Q: What chemical problem does this site on the ICEBs1 excisionase from Bacillota pose for a nanobody?

A: It mixes greasy and aromatic helical surface with acidic side chains and exposed loop backbone. A binder has to cover the nonpolar parts while finding partners for the polar groups it buries.

Q: The target sequence is: MQINVSYITANDIMEILGVGRSKAYEIVRVMNEELENAGYNIIKGKVPVRYFQKKYYGCEMKME

The starting nanobody is: QVQLVETGGGLVQAGGSLRLSCAASGNISSIRNMGWFRQAPGKQRELVAAILARRIAVYADSVKGRFTISRDNTKGSVYLQMNSLKPEDTAVYYCAAEEVYLGGYRTTYWGRGTQVTVSS

Structure prediction before any mutation:
Amino acid sequence: MQINVSYITANDIMEILGVGRSKAYEIVRVMNEELENAGYNIIKGKVPVRYFQKKYYGCEMKME
Amino acid sequence: QVQLVETGGGLVQAGGSLRLSCAASGNISSIRNMGWFRQAPGKQRELVAAILARRIAVYADSVKGRFTISRDNTKGSVYLQMNSLKPEDTAVYYCAAEEVYLGGYRTTYWGRGTQVTVSS
């Protein structure tokens, strides 16, 4: 069963990327800094799933 | 190791529908993320839709509201229902599966692709 969400958390990122809690929180913080610097509103502790997918599954991902 | 086989591509008129299927086989226990990418001639491969962490559906903006990704809970299969197709959806569609290991190591497997052609 799949879930449609607009935001994901550090816990979601741990599952998606296989990283630990500390790294997952860092990923959230860095992405929100990037968004805030680009003029977007942010919600602490969460990132827009759209932004996460663009960074980790964007159109420039190469076949390796 | 994982093998992915796509089916369901073909030629369809604009406004029509297609359903893509991807069957995963082999040692699929570490597959956490599965989805669809597409590549048109002369363009880079782009994400179409994925199910992340086996539960979170994501979509490219260009297909949102028109395409639906789903998975079969009883099989290692993922599907892409494509409605309201447009000529710009023409591409080779690739199934992708991502193995994820502790420490953040990831390996991506790709299918051979299936051609989708949308005529105006």

Numbering runs sequentially along each chain, with no antibody scheme. What kind of evidence is there?

A: Every structure and binding change is computed, not measured in the lab. Each mutant is compared with the reference, the best design up to that point.

Q: Does Val58Ile/Tyr59Asn/Val100Tyr weaken or strengthen the predicted grip?

A: It strengthens it, and this mutant becomes the reference. In CDR2, Ile58 keeps valine's contact with target Gln53 and adds target Tyr57, while Asn59 preserves a backbone hydrogen bond to that glutamine. In CDR3, Tyr100 covers target Ile16, Leu17 and Gly18, where valine reached only Leu17, although binder Arg106 leaves that leucine. Broader packing probably helps, but no single edit can take the credit.

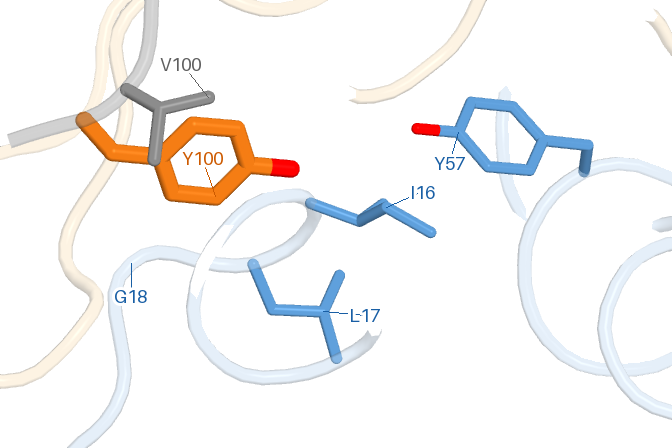
Val100Tyr beside target Ile16, Leu17, Gly18 and Tyr57, with the old side chain gray, the new one orange and target residues blue. Here and below, any dashes link polar atoms that lie close in one sampled model; only those that persist from model to model count as bonds in the text.

Q: Does Arg55Leu/Ala57Val/Tyr100Ala improve the modelled fit?

A: No, predicted binding worsens sharply. In CDR2, Arg55 loses its salt bridges to target Asp12 and Glu15, which leucine cannot form, and both 55 and 57 lose their backbone hydrogen bonds to target Ile3. Ala100 only grazes target Leu17. Binder Tyr101 gains contact with that leucine, apparently too little to compensate.

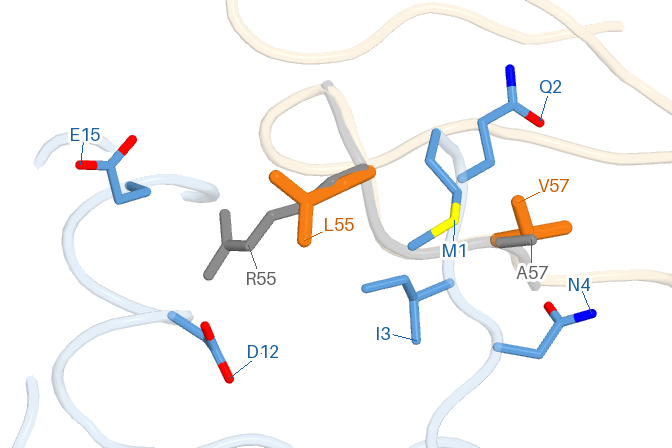
Arg55Leu/Ala57Val with target Gln2, Ile3, Asp12 and Glu15.

Q: How does binding shift, if at all, with Leu52Tyr/Ile56Ala?

A: The prediction shifts far downward. In the reference's CDR2, Leu52 rests against target Ile16 and Tyr57, and Ile56 against target Ile8 and Asp12. The mutant has no reliable placement, so crowding by tyrosine and a gap left by alanine are only possibilities.

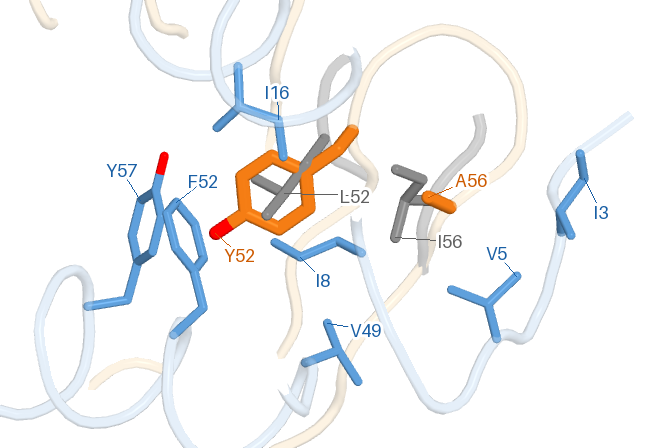
Leu52Tyr/Ile56Ala laid onto the reference pose, near target Ile8, Ile16, Phe52 and Tyr57.

Q: Does Arg32Asp/Ile58Thr make the binder stick better?

A: No, it is predicted to bind far worse. Arg32 in CDR1 only brushes target Glu15, but aspartate could bring like charges together. Threonine puts a hydroxyl where Ile58 meets target Gln53 and Tyr57. Either might hurt, and the mutant's pose is too uncertain to tell.

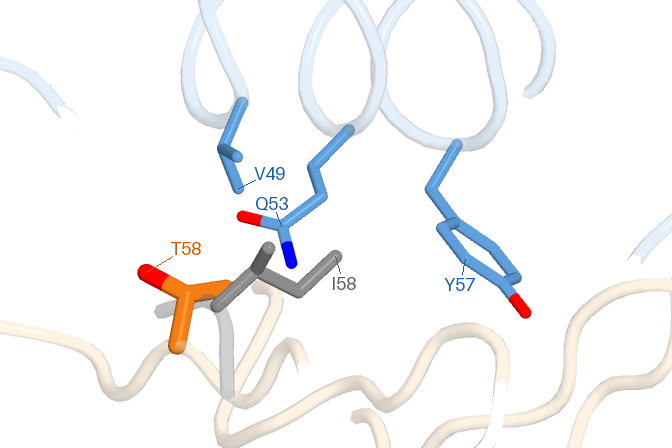
Ile58Thr with target Val49, Gln53 and Tyr57.

Q: What is the net effect of Ile58Ala/Tyr101Phe?

A: A large net loss in predicted binding. Ala58 touches target Val49 instead of Gln53 and Tyr57, and binder Asn59 loses its backbone hydrogen bond. CDR3 position 101 skims target Gly18 with either ring, so the shortened side chain at 58 is the likelier cause.

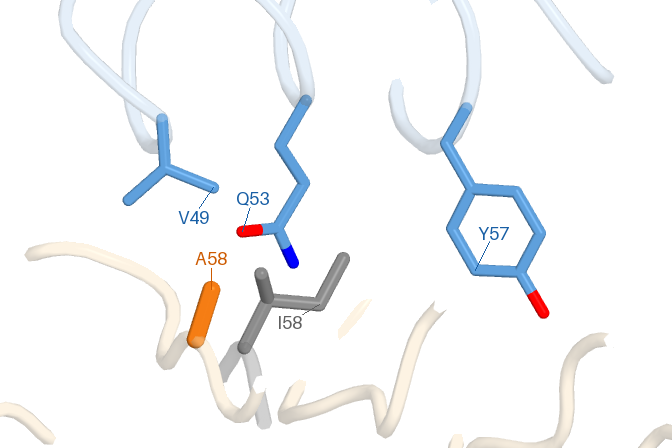
Ile58Ala with target Val49, Gln53 and Tyr57.

Q: Is binding worse or better with Ile58Val/Tyr100Gln?

A: Worse, by prediction. Val58 keeps target Gln53 but gives up Tyr57, and polar Gln100 makes no lasting contact where tyrosine covered target Ile16 to Gly18. That lost packing seems to outweigh gains elsewhere, including a hydrogen bond from binder Arg106 to target Tyr57.

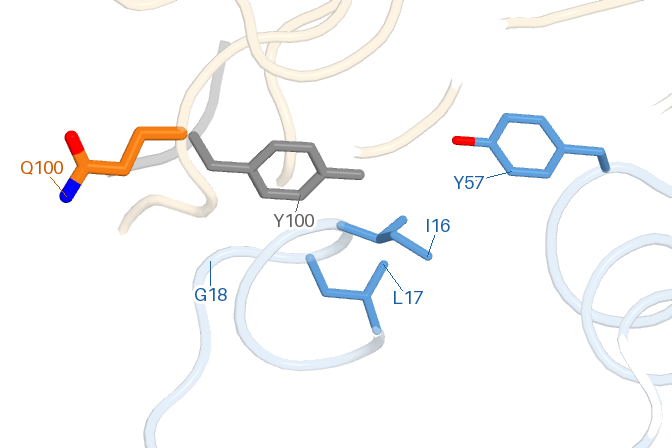
Tyr100Gln with target Ile16, Leu17, Gly18 and Tyr57.

Q: Does Arg55Met weaken or strengthen the grip?

A: It greatly weakens the predicted grip. Methionine is long and flexible but uncharged, and both salt bridges disappear along with the backbone bond to target Ile3. Binder Arg54 pairs with target Glu15 instead, without making up the loss. This lone edit suggests that the acidic patch needs a positive charge delivered from position 55.

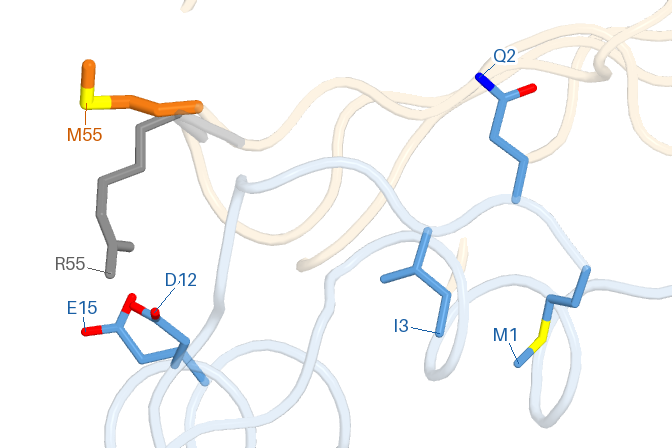
Arg55Met with target Ile3, Asp12 and Glu15.

Q: Does Arg32His/Asn33Tyr/Arg106Tyr improve complementarity?

A: No, computed binding is much worse, and no dependable pose emerges. In the reference, Asn33 in CDR1 hydrogen bonds to target Tyr57 and the backbone of target Ile16, whereas both arginines are marginal. Replacing that compact amide with a bulky ring is the leading suspect, though it is not isolated.

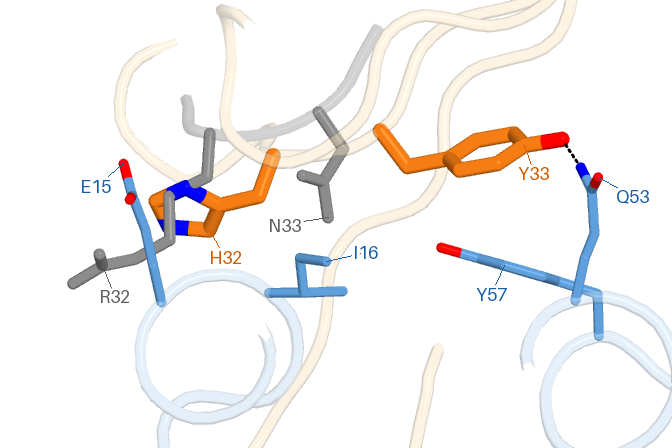
Asn33Tyr and Arg32His with target Glu15, Ile16, Gln53 and Tyr57.

Q: How does binding shift with Gly103Pro?

A: The prediction hardly shifts, and the reference stays. Neither residue makes a persistent target contact from this CDR3 position, which seems to tolerate a stiffer backbone. Binder Asn59 gains a backbone hydrogen bond to target Arg50, with no evident benefit.

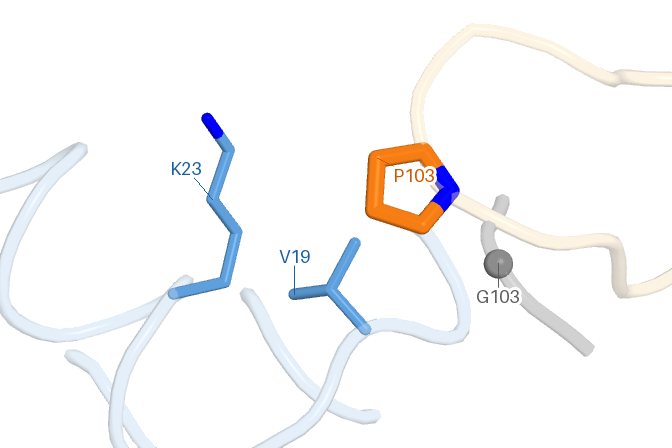
Gly103Pro near target Val19 and Lys23, with the old binder laid onto the new pose.

Q: Does the binder stick better with Ile58Met/Tyr100Gly/Gly104Arg?

A: No, predicted binding is worse. Met58 keeps isoleucine's partners and adds target Val49, but binder Asn59 loses its bond to target Gln53. Gly100 only brushes target Ile16 and Leu17, and Arg104 loses glycine's faint contact with target Leu17 to Val19. Removing the tyrosine ring plausibly contributes, even though binder Tyr101 gains a backbone bond to target Leu17.

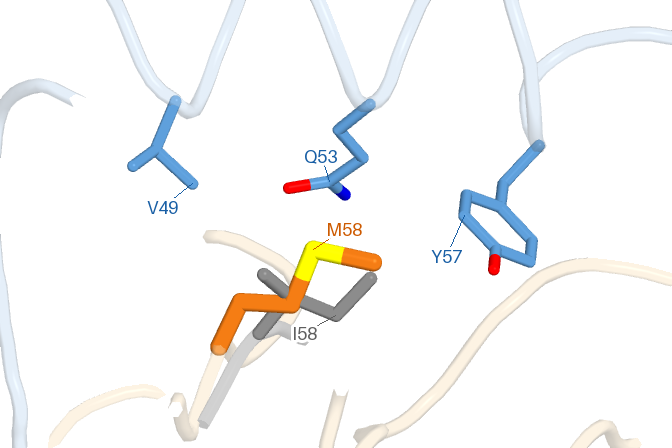
Ile58Met with target Val49, Gln53 and Tyr57.

Q: What is the net effect of Ile56Asn?

A: A heavy predicted loss, with no trustworthy pose. Ile56 lies against target Ile8 and Asp12, and asparagine is similar in size but polar. The inference is that this spot needs a hydrocarbon surface.

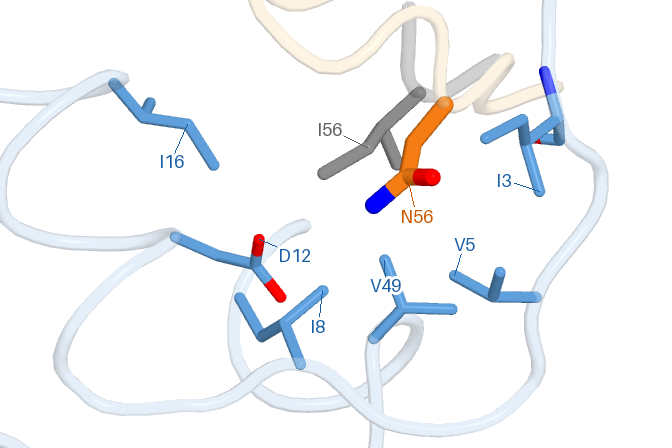
Ile56Asn laid onto the reference pose, near target Ile3, Ile8, Asp12 and Ile16.

Q: Is binding worse or better with Asn33Met/Arg55Tyr?

A: Far worse in the prediction. Met33 leans on target Tyr57 but loses both of asparagine's hydrogen bonds. Tyr55 touches and hydrogen bonds to target Asp12, yet the salt bridges are gone, as are the backbone bonds from binder 55 and 57 to target Ile3. The new contacts appear poor substitutes for that polar network.

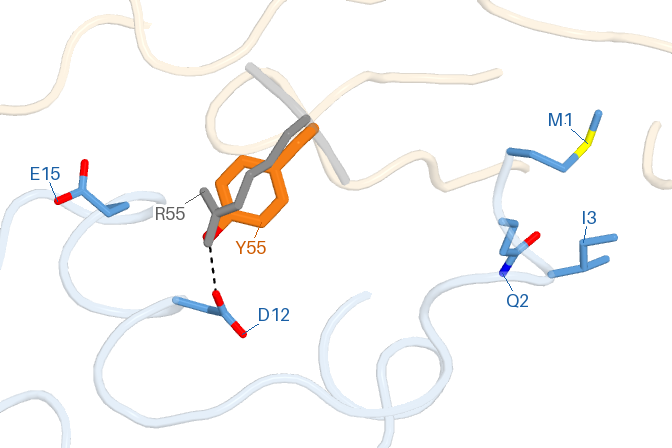
Arg55Tyr with target Ile3, Asp12 and Glu15.

Q: Does Arg54Lys weaken or strengthen the grip?

A: It strengthens the predicted grip, and this mutant becomes the reference. Arg54 in CDR2 has no stable partner, while lysine keeps the charge and just grazes target Met1. Binder Arg32 also settles against target Gly18. These small contact changes do not clearly explain the gain.

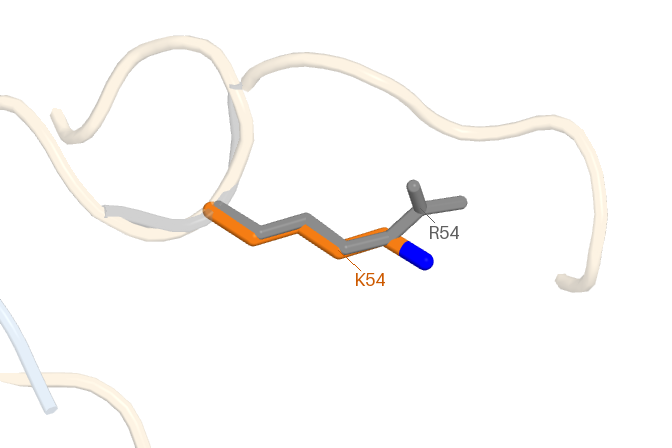
Arg54Lys, with no target residue close enough to be drawn.

Q: Does Ala57Glu/Gly103Pro improve the fit?

A: No, predicted binding is essentially unchanged, so neither edit is kept from this mutant. Glu57 loses alanine's backbone bond to target Ile3, Pro103 comes into faint contact with target Gly18 and Val19, and binder Lys64 approaches the like-charged target Arg50. The contacts do not show why this costs so little.

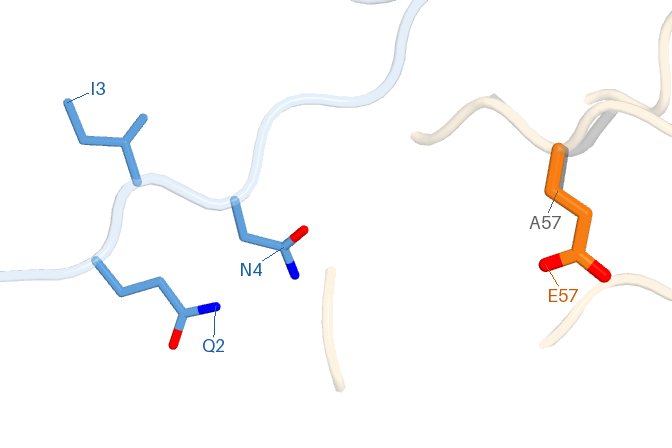
Ala57Glu with target Gln2, Ile3 and Asn4.

Q: How does binding shift with Ala57Glu/Leu102Asn?

A: The prediction shifts upward, making this the reference. Here Glu57 retains the backbone bond to target Ile3 and adds a hydrogen bond to target Gln2. CDR3 position 102 has no regular partner as leucine or asparagine. The added bond may help, but the same glutamate makes neither bond alongside Pro103, so the credit belongs to the pair.

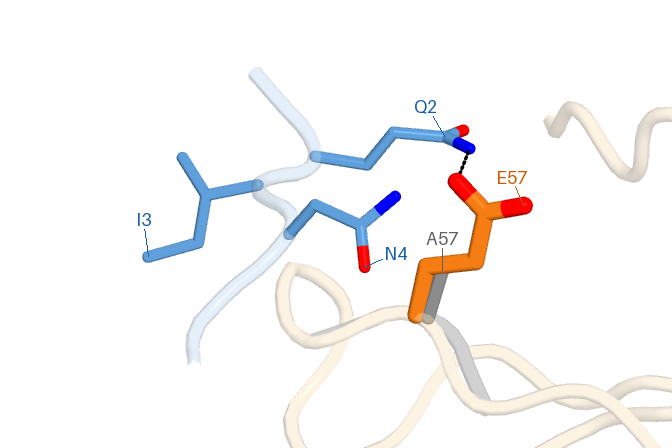
Ala57Glu with target Gln2, Ile3 and Asn4.

Q: Does Ile56Phe/Gly103Lys make the binder stick better?

A: No, binding is expected to be much worse. Phe56 keeps target Asp12 but trades Ile8 for Ile16, and Lys103 loses glycine's light contacts. Binder Leu47 leaves target Tyr57, binder Ile51 leaves target Gln2, and Arg55 loses its backbone bond. The larger ring may pry CDR2 out of place, though lysine could contribute.

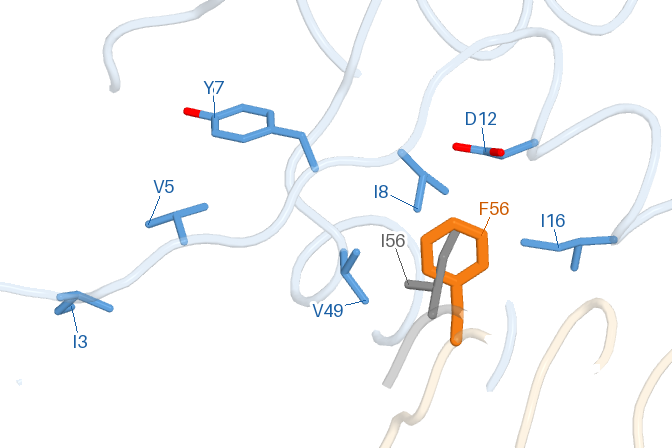
Ile56Phe with target Ile3, Ile8, Asp12 and Ile16.

Q: What is the net effect of Leu52Gly/Ala53Leu?

A: A large predicted loss, leaving the pose unresolved. In the reference's CDR2, Leu52 contacts target Ile16, Phe52 and Tyr57, and Ala53 sits against target Glu15 and Ile16. The edits may empty a hydrophobic contact while overfilling the space next to it.

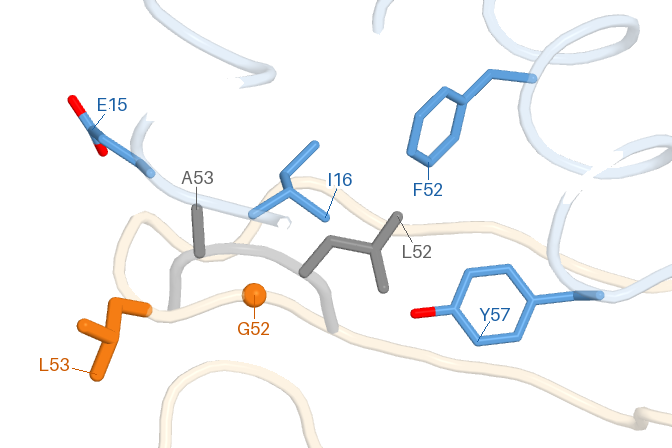
Leu52Gly/Ala53Leu laid onto the reference pose, near target Glu15, Ile16, Phe52 and Tyr57.

Q: Is binding worse or better with Ala53Tyr?

A: Much worse, as modelled. Tyr53 keeps target Glu15 but loses Ile16. Binder Leu47 and Ile51 lose packing and Arg55 its backbone bond, despite a new salt bridge from binder Arg32 to target Glu15. Position 53 seems to have little room against the helix.

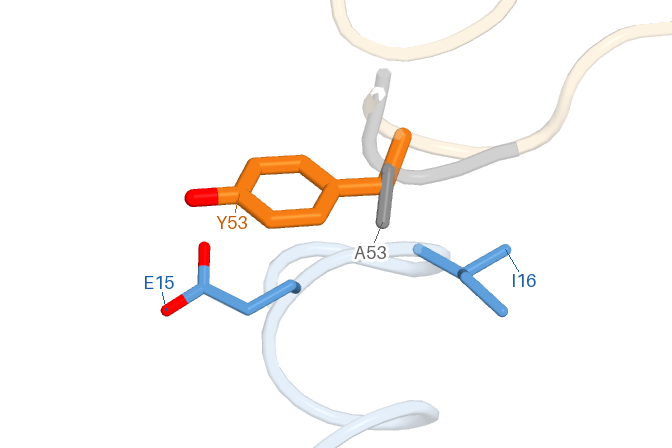
Ala53Tyr with target Glu15 and Ile16.

Q: Which design comes out best overall?

A: The one carrying Arg54Lys/Ala57Glu/Val58Ile/Tyr59Asn/Val100Tyr/Leu102Asn. Its modelled interface is confident, and it is predicted to bind far better than the start.

Its sequence is: QVQLVETGGGLVQAGGSLRLSCAASGNISSIRNMGWFRQAPGKQRELVAAILAKRIEINADSVKGRFTISRDNTKGSVYLQMNSLKPEDTAVYYCAAEEYYNGGYRTTYWGRGTQVTVSS

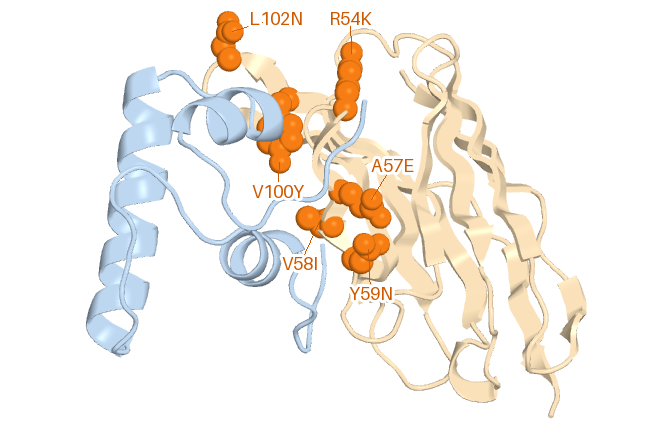
The final complex, with the target pale blue, the binder pale orange and side chains that differ from the start as orange spheres.

Q: What does this target want from a binder?

A: The predictions favor an interface carried largely by CDR2. Binder Arg55 pairs with target Asp12 and Glu15, while the backbone at 55 and 57 bonds to target Ile3. Around these sit medium aliphatic side chains: Leu52 against target Ile16, Phe52 and Tyr57, Ile56 against target Ile8, and Ile58 against target Gln53 and Tyr57. Binder position 53 does best small.

They also favor Asn33 bonding to the target's Ile16 backbone, Tyr100 over target Leu17, and Glu57 reaching target Gln2, though these edits and residues are only tested in combinations. Lysine is preferred at binder 54 for unclear reasons.

They argue against a neutral residue at binder 55, bulk at 53 and polarity at 56. Less certainly, since other edits come along, they disfavor a ring at 56, resizing 52, shrinking 58 or 100, and replacing the amide at 33.